The target was a bacterial DNA alkylation repair protein.

Target sequence: MVSAVQIENSLKALGNADNAAHAQRFFKTGAGEYGEGDQFLGIRIPVLRQQVRQYRDLPLEEALLLLHSPLHEVRLFALLLLVDQFQRGTAQQQADIHALYLANTQYINNWDLVDTSAPYIMGIYLHGRDKQVLYTLAASSSLWERRIAMIATSFLAQYVFQGLIAAAVKARNVGLLAPVS

Starting binder sequence: MLSKKEVFKKIQKIIIKRIKKETGVDLSKYLNEENLSKKEKEIKYLGSPKNMKYFFKLPKEIQKIIMEELIKYLI

A model of the two together, with the target as the first chain:
Amino acid sequence: MVSAVQIENSLKALGNADNAAHAQRFFKTGAGEYGEGDQFLGIRIPVLRQQVRQYRDLPLEEALLLLHSPLHEVRLFALLLLVDQFQRGTAQQQADIHALYLANTQYINNWDLVDTSAPYIMGIYLHGRDKQVLYTLAASSSLWERRIAMIATSFLAQYVFQGLIAAAVKARNVGLLAPVS
Amino acid sequence: MLSKKEVFKKIQKIIIKRIKKETGVDLSKYLNEENLSKKEKEIKYLGSPKNMKYFFKLPKEIQKIIMEELIKYLI
């Protein structure tokens, strides 16, 4: 049985220092930026998805260990793996993955990590179910939990946003929205 | 028969109506580019990751209204 440690070592061997440096700039890892302190291996997405297919039957406990990694692409691998298992899973497997996801949002802490996972593990799962957890996440002090709630409604939410965010920023800039005292 | 674009426009109108009702602000007046500065127009055309950062900088009551309507109509 392949372990999380063995998989993480395998992923490290696929890294590229130049690609890693580029990714750290792209994901804004500097002080005060949204990705502050995140660490990248420089693995391109198609390569990472090939690794997901190779290990697709990894036990959930091992996937959880990978989700806790300080390395961005290791956490992304874990989430892509969980999405694959969710899409192929029984109702019970989907419920277990959904519960694990919700318990570990502190490790789902960048826009790509959220955007690849939340539509399935949150959005599809909650369709036709109680949605209180989405309202709770939307009110969170965590940027990434708020994004999970947003992206769970769909990637297509951006079409609802066409112009709406710019209009709201304009209204704020002319003093209509902020400051609200 | 409603296309995806028409459904999304309908949801956008619902959000604008609720914001106007709860805050008094009519965002429909600012949907046209003629009422936007260059910097504001750039926000309109940003890809999803960059666009989302401006959403999270809006007043919390506005974020709440938008999210509640999205959750209600898209899930």

All structures and binding effects described here were computed, and would need confirmation by experiment.

## Round 1

The first substitution was leucine 74 to tyrosine, in the binder's terminal loop. Judged against the starting design, the variant's predicted hold on the target was firmer, and it became the working design. Leucine had packed against target Thr153 and Ala157. Tyrosine retained Thr153, reached Gly123, Lys131 and Leu156, and formed hydrogen bonds with the Gly123 backbone and, through its own backbone, with Lys131. A larger ring with a polar tip probably anchored the loop better.

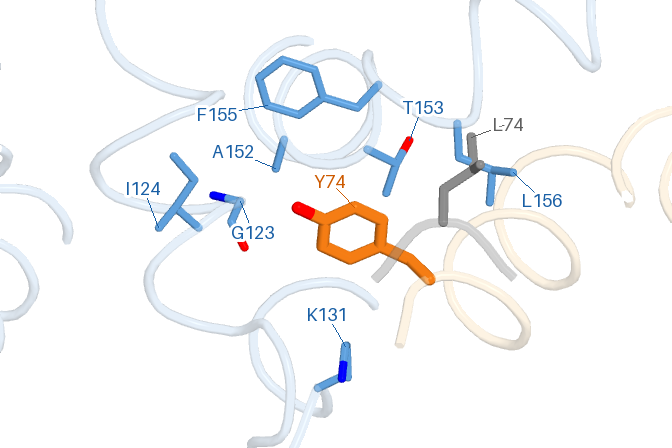
Leucine 74 to tyrosine near target Gly123, Lys131, Thr153 and Leu156, with the old side chain gray, the new one orange and target residues blue. In every panel, a dashed line is a polar contact in that particular model; the text follows the consensus of the predictions, so the two can differ.

## Round 2

Following leucine 58 to valine, in the loop after helix 4, the binder was predicted to bind more weakly, and the change was dropped. Leucine had touched target Ala168 and Val169, whereas valine met only Ala168. The shorter side chain apparently could not span this hydrophobic patch.

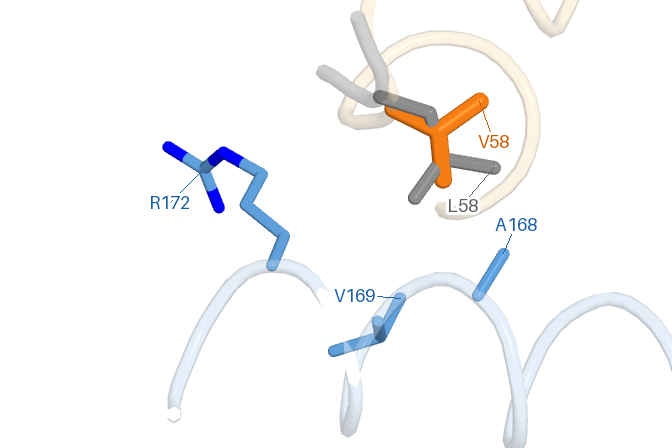
Leucine 58 to valine beside target Ala168, Val169 and Arg172.

## Round 3

The variant carrying serine 48 to valine, in helix 4, behaved as a greatly improved binder in the predictions and became the working design. Serine had only grazed target Asp115, Arg147 and Ile151. Valine settled against target Ser154, Ala157, Gln158 and Phe161, while binder Pro49 left target Trp111. The branched, nonpolar side chain seemed to seat the helix more snugly.

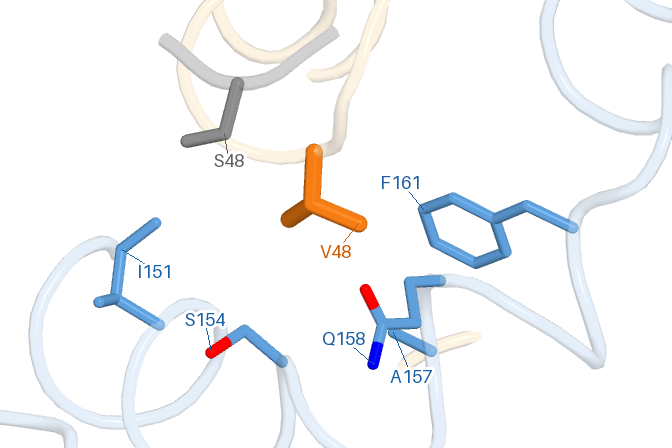
Serine 48 to valine near target Ser154, Ala157, Gln158 and Phe161, with the old binder overlaid on the new pose.

## Round 4

With glutamine 12 to threonine, in helix 1, the modelled hold was far looser than the working design's, so glutamine stayed. It had hydrogen-bonded to the backbone of target Val160 and Gln162; threonine merely packed against Leu164. Although also polar, threonine was probably too short to reach that backbone.

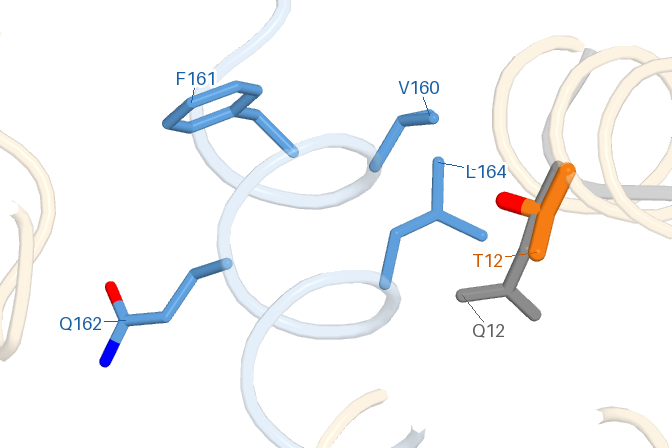
Glutamine 12 to threonine beside target Val160, Gln162 and Leu164.

## Round 5

After glutamate 40 to aspartate in helix 3 and phenylalanine 55 to isoleucine in helix 4, predicted binding was much weaker, and neither was kept. Glutamate had formed a salt bridge with target Lys170 and a hydrogen bond with Asn173. Aspartate, equally charged but shorter, made no stable contact. Isoleucine preserved packing on target Met150 and Ile165. The lost polar interactions were the likelier cause, although the pairing prevented a firm assignment.

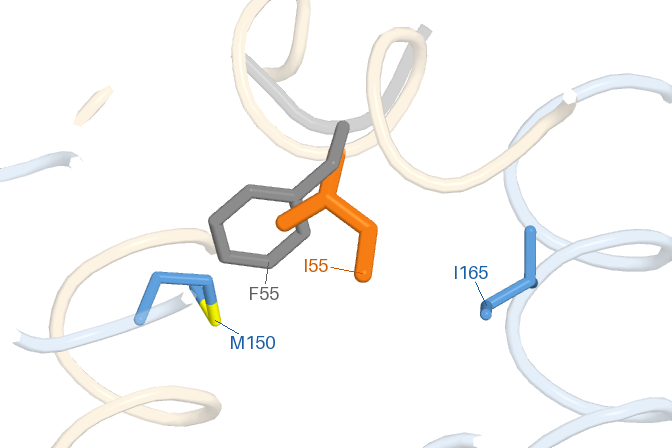
Phenylalanine 55 to isoleucine against target Met150 and Ile165.

## Round 6

The variant combining phenylalanine 8 to proline in helix 1 with methionine 67 to glutamine in helix 5 was modelled as an improved binder, and both were carried forward. Proline kept target Tyr159 but gave up Leu156 and Val160; glutamine kept Ala138 and Met150 but gave up Arg146 and Ala149. Binder Ile11 newly reached target Leu156, and binder Asn51 reached Ile165. These contacts did not readily explain the gain, and neither substitution could be credited alone.

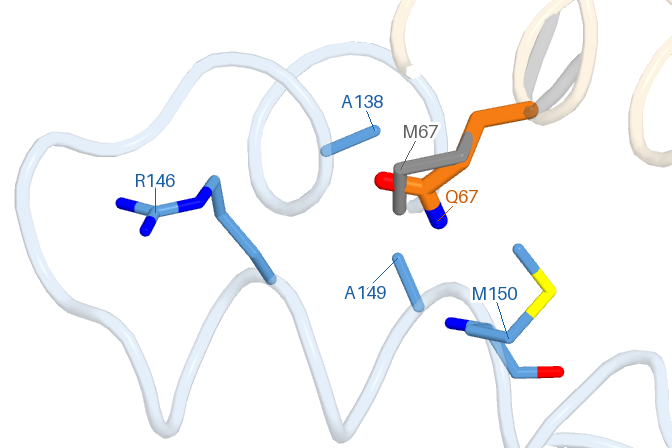
Methionine 67 to glutamine near target Ala138, Arg146, Ala149 and Met150.

## Round 7

Glutamate 40 to glutamine left the predicted hold far looser than the working design's and was discarded. The variant could not be placed reliably on the target, so its contacts were unknown. Glutamine has glutamate's length but no charge to pair with target Lys170. Together with the aspartate variant, this suggested that the position needed both charge and reach.

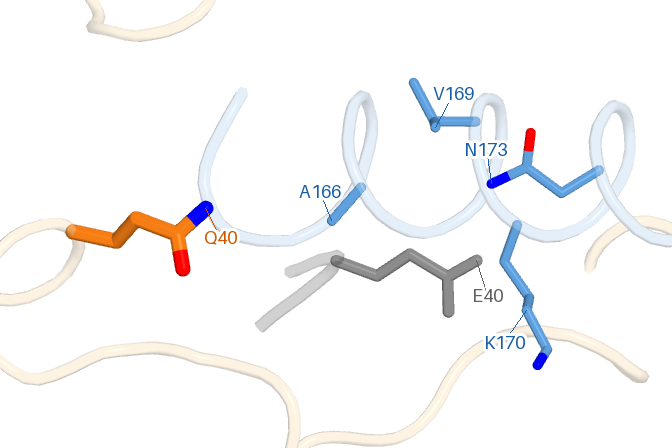
Glutamate 40 to glutamine near target Lys170 and Asn173, with the variant overlaid on the earlier design's pose.

## Round 8

Following valine 25 to glutamate, in the loop after helix 1, and glutamate 68 to arginine, in helix 5, the binder was expected to bind much more weakly. Both were rejected. Position 25 still touched target Leu176 and Leu177, and position 68 still touched Tyr135, so those contacts offered little explanation. Placing a charge against leucines may have been costly, but the reversal of charge at 68 could also have contributed.

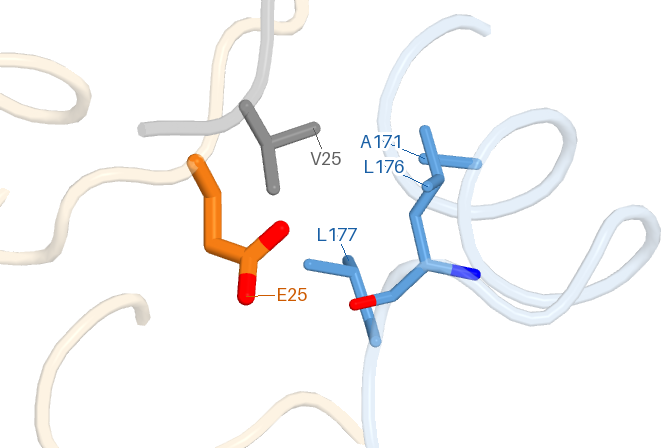
Valine 25 to glutamate beside target Ala171, Leu176 and Leu177.

## Round 9

The variant with leucine 36 to proline and isoleucine 75 to valine, both in loops, was computed to be a severely compromised binder and was set aside. Proline lost leucine's packing on target Lys170, and binder Asn35 and Glu40 lost their hydrogen bond and salt bridge to that lysine. Valine kept the backbone hydrogen bond to target His127 but not to Gly128. Proline's rigidity may have disturbed the grip on Lys170, although its effect was not isolated.

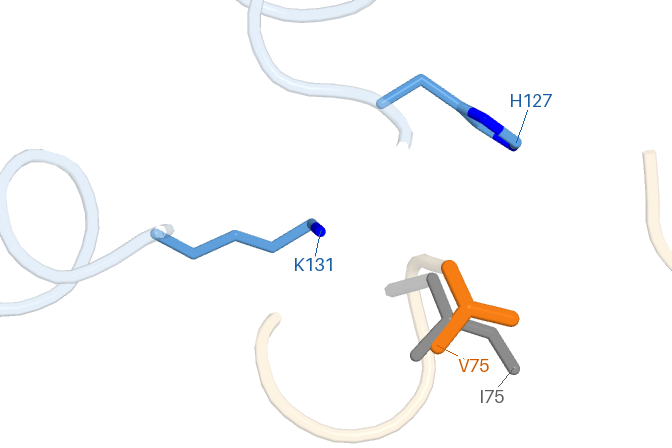
Isoleucine 75 to valine near target His127 and Lys131.

## Round 10

With proline 8 to lysine in helix 1 and tyrosine 30 to arginine in helix 2, the computed hold was much looser, and the working design was retained. Lysine touched target Tyr159, as proline had. Arginine kept tyrosine's contacts with target Ala167, Lys170 and Ala171 but lost Leu176, and binder Asn35 and Leu36 released Lys170. A positive charge beside that lysine was plausibly unfavorable, though either substitution could have been responsible.

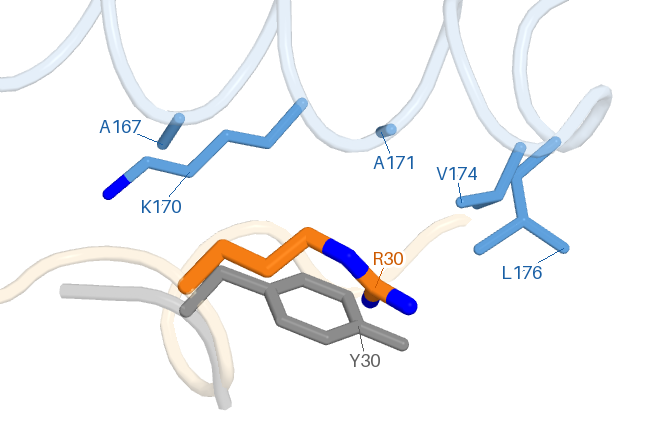
Tyrosine 30 to arginine near target Ala167, Lys170, Ala171 and Leu176.

## Round 11

After proline 49 to isoleucine and phenylalanine 55 to tryptophan, both in helix 4, modelled binding was far weaker, and neither was adopted. Isoleucine exchanged proline's backbone hydrogen bond to target Arg147 for packing on Asp115. Tryptophan extended from target Met150 to Phe161 and Ile165, but binder Gln12 and Asn35 lost hydrogen bonds to target Gln162 and Lys170, respectively. The added bulk of one or both residues may have shifted the binder.

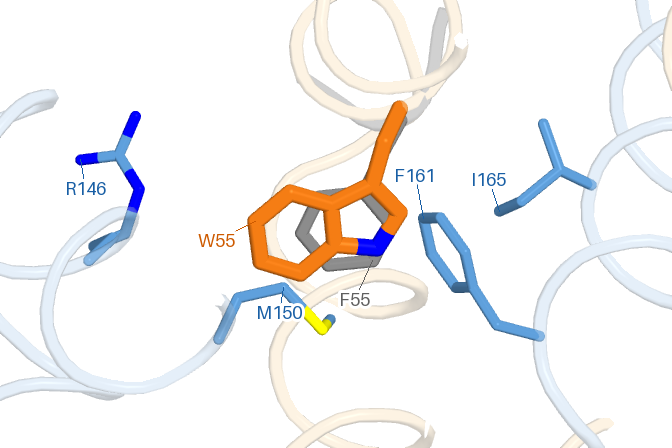
Phenylalanine 55 to tryptophan against target Met150, Phe161 and Ile165.

## Round 12

The valine 48 to isoleucine variant behaved in the calculations as roughly equivalent to the working design, which kept valine. Isoleucine preserved contacts with target Ala157, Gln158 and Phe161 and added Ser154, while binder Pro49 lost its hydrogen bond to target Arg147. The site appeared to accept either branched hydrophobic residue.

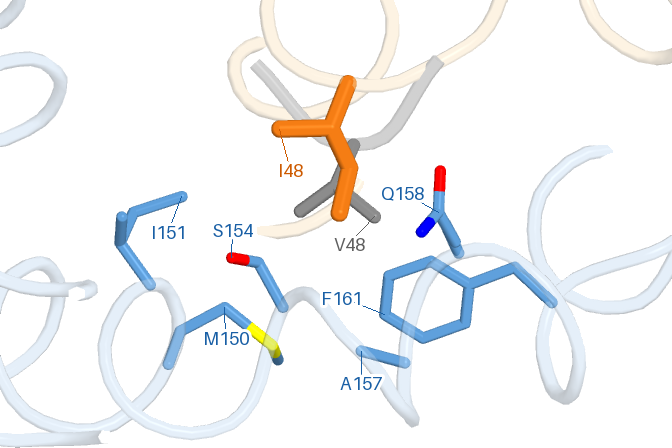
Valine 48 to isoleucine near target Ser154, Ala157, Gln158 and Phe161.

## Round 13

Judged against the working design, methionine 52 to isoleucine, in helix 4, gave a looser predicted hold and was dropped. Both residues packed on target Arg147 and Met150, but only methionine reached Ile151. The neighboring hydrogen bond from binder Pro49 also disappeared. A long, flexible side chain probably fitted here better than a branched one.

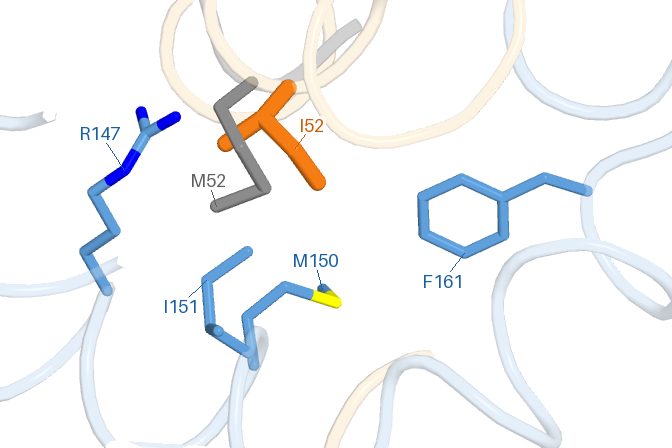
Methionine 52 to isoleucine beside target Arg147, Met150 and Ile151.

## Round 14

Following leucine 31 to isoleucine, in helix 2, the binder was predicted to bind far more weakly, so leucine remained. It had only brushed target Gly163, Leu164 and Ala167, whereas isoleucine packed against Gly163 and Leu164. However, binder Asn35, Leu36 and Glu40 each lost contacts with target Lys170. Closer local packing seemed to come at the expense of that anchor.

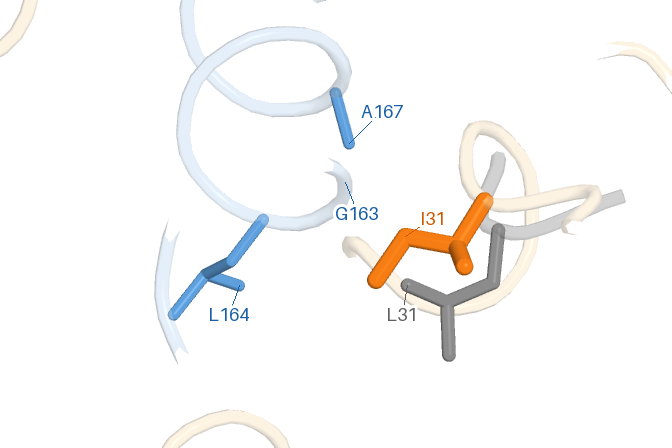
Leucine 31 to isoleucine near target Gly163, Leu164 and Ala167.

## Round 15

The leucine 58 to glutamine variant was modelled as a compromised binder and was not kept. Like valine earlier, glutamine touched target Ala168 but lost Val169; binder Lys57 also lost its backbone hydrogen bond to target Arg172. Both replacements suggested that this loop position needed leucine's combination of length and hydrophobicity.

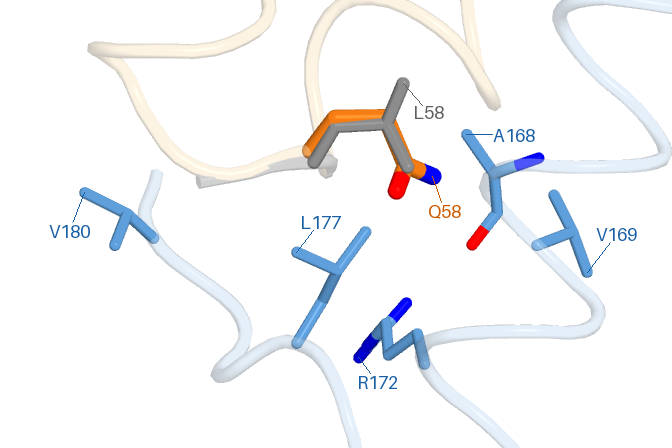
Leucine 58 to glutamine beside target Ala168, Val169 and Arg172.

## Round 16

With lysine 64 to isoleucine, in helix 5, the predicted hold was neither appreciably firmer nor looser, and lysine was retained. Neither side chain made lasting contact with the target, which probably explained why exchanging a charged residue for a hydrophobic one mattered so little.

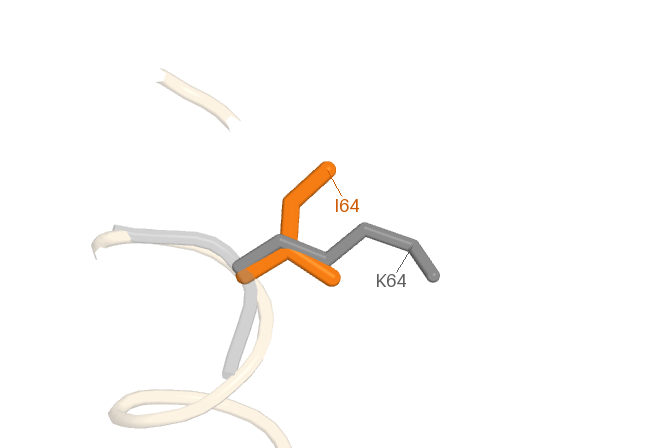
Lysine 64 to isoleucine, with no target residue close enough to be drawn.

## Final design and target preferences

The best design was that of round 6, which carried leucine 74 to tyrosine, serine 48 to valine, phenylalanine 8 to proline and methionine 67 to glutamine. Its interface was modelled with confidence, and its predicted binding was far better than the starting design's.

Final binder sequence: MLSKKEVPKKIQKIIIKRIKKETGVDLSKYLNEENLSKKEKEIKYLGVPKNMKYFFKLPKEIQKIIQEELIKYYI

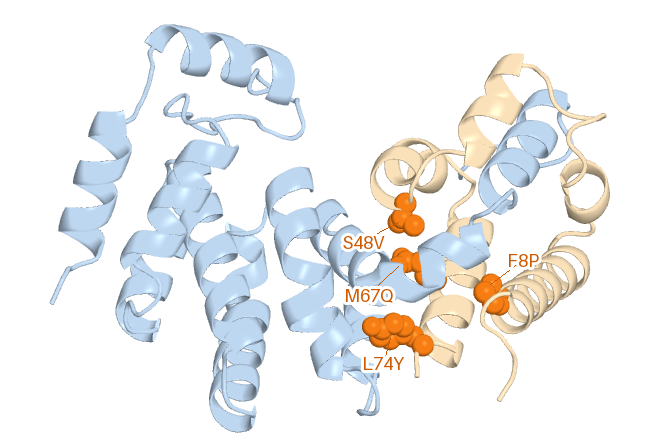
The final complex, with the target pale blue, the binder pale orange and side chains that differ from the start as orange spheres.

The predictions favored hydrophobic side chains of well-matched shape: valine or isoleucine at binder position 48 against target Ala157 and Phe161, methionine at 52 against Met150 and Ile151, and leucine at 58 across Ala168 and Val169. They also favored polar groups with sufficient reach: tyrosine at 74 for the target Gly123 backbone, glutamine at 12 for the Val160 and Gln162 backbone, and glutamate at 40 for Lys170 and Asn173.

The predictions disfavored shortening binder residue 12 or 58, neutralizing residue 40, and isoleucine at 31 or 52. Paired substitutions argued, less certainly, against new charges at 25 and 30, proline at 36 and extra bulk at 49 and 55. Several of the largest predicted losses coincided with fewer contacts to target Lys170, so added packing elsewhere appeared to be a poor exchange for the grip on that lysine.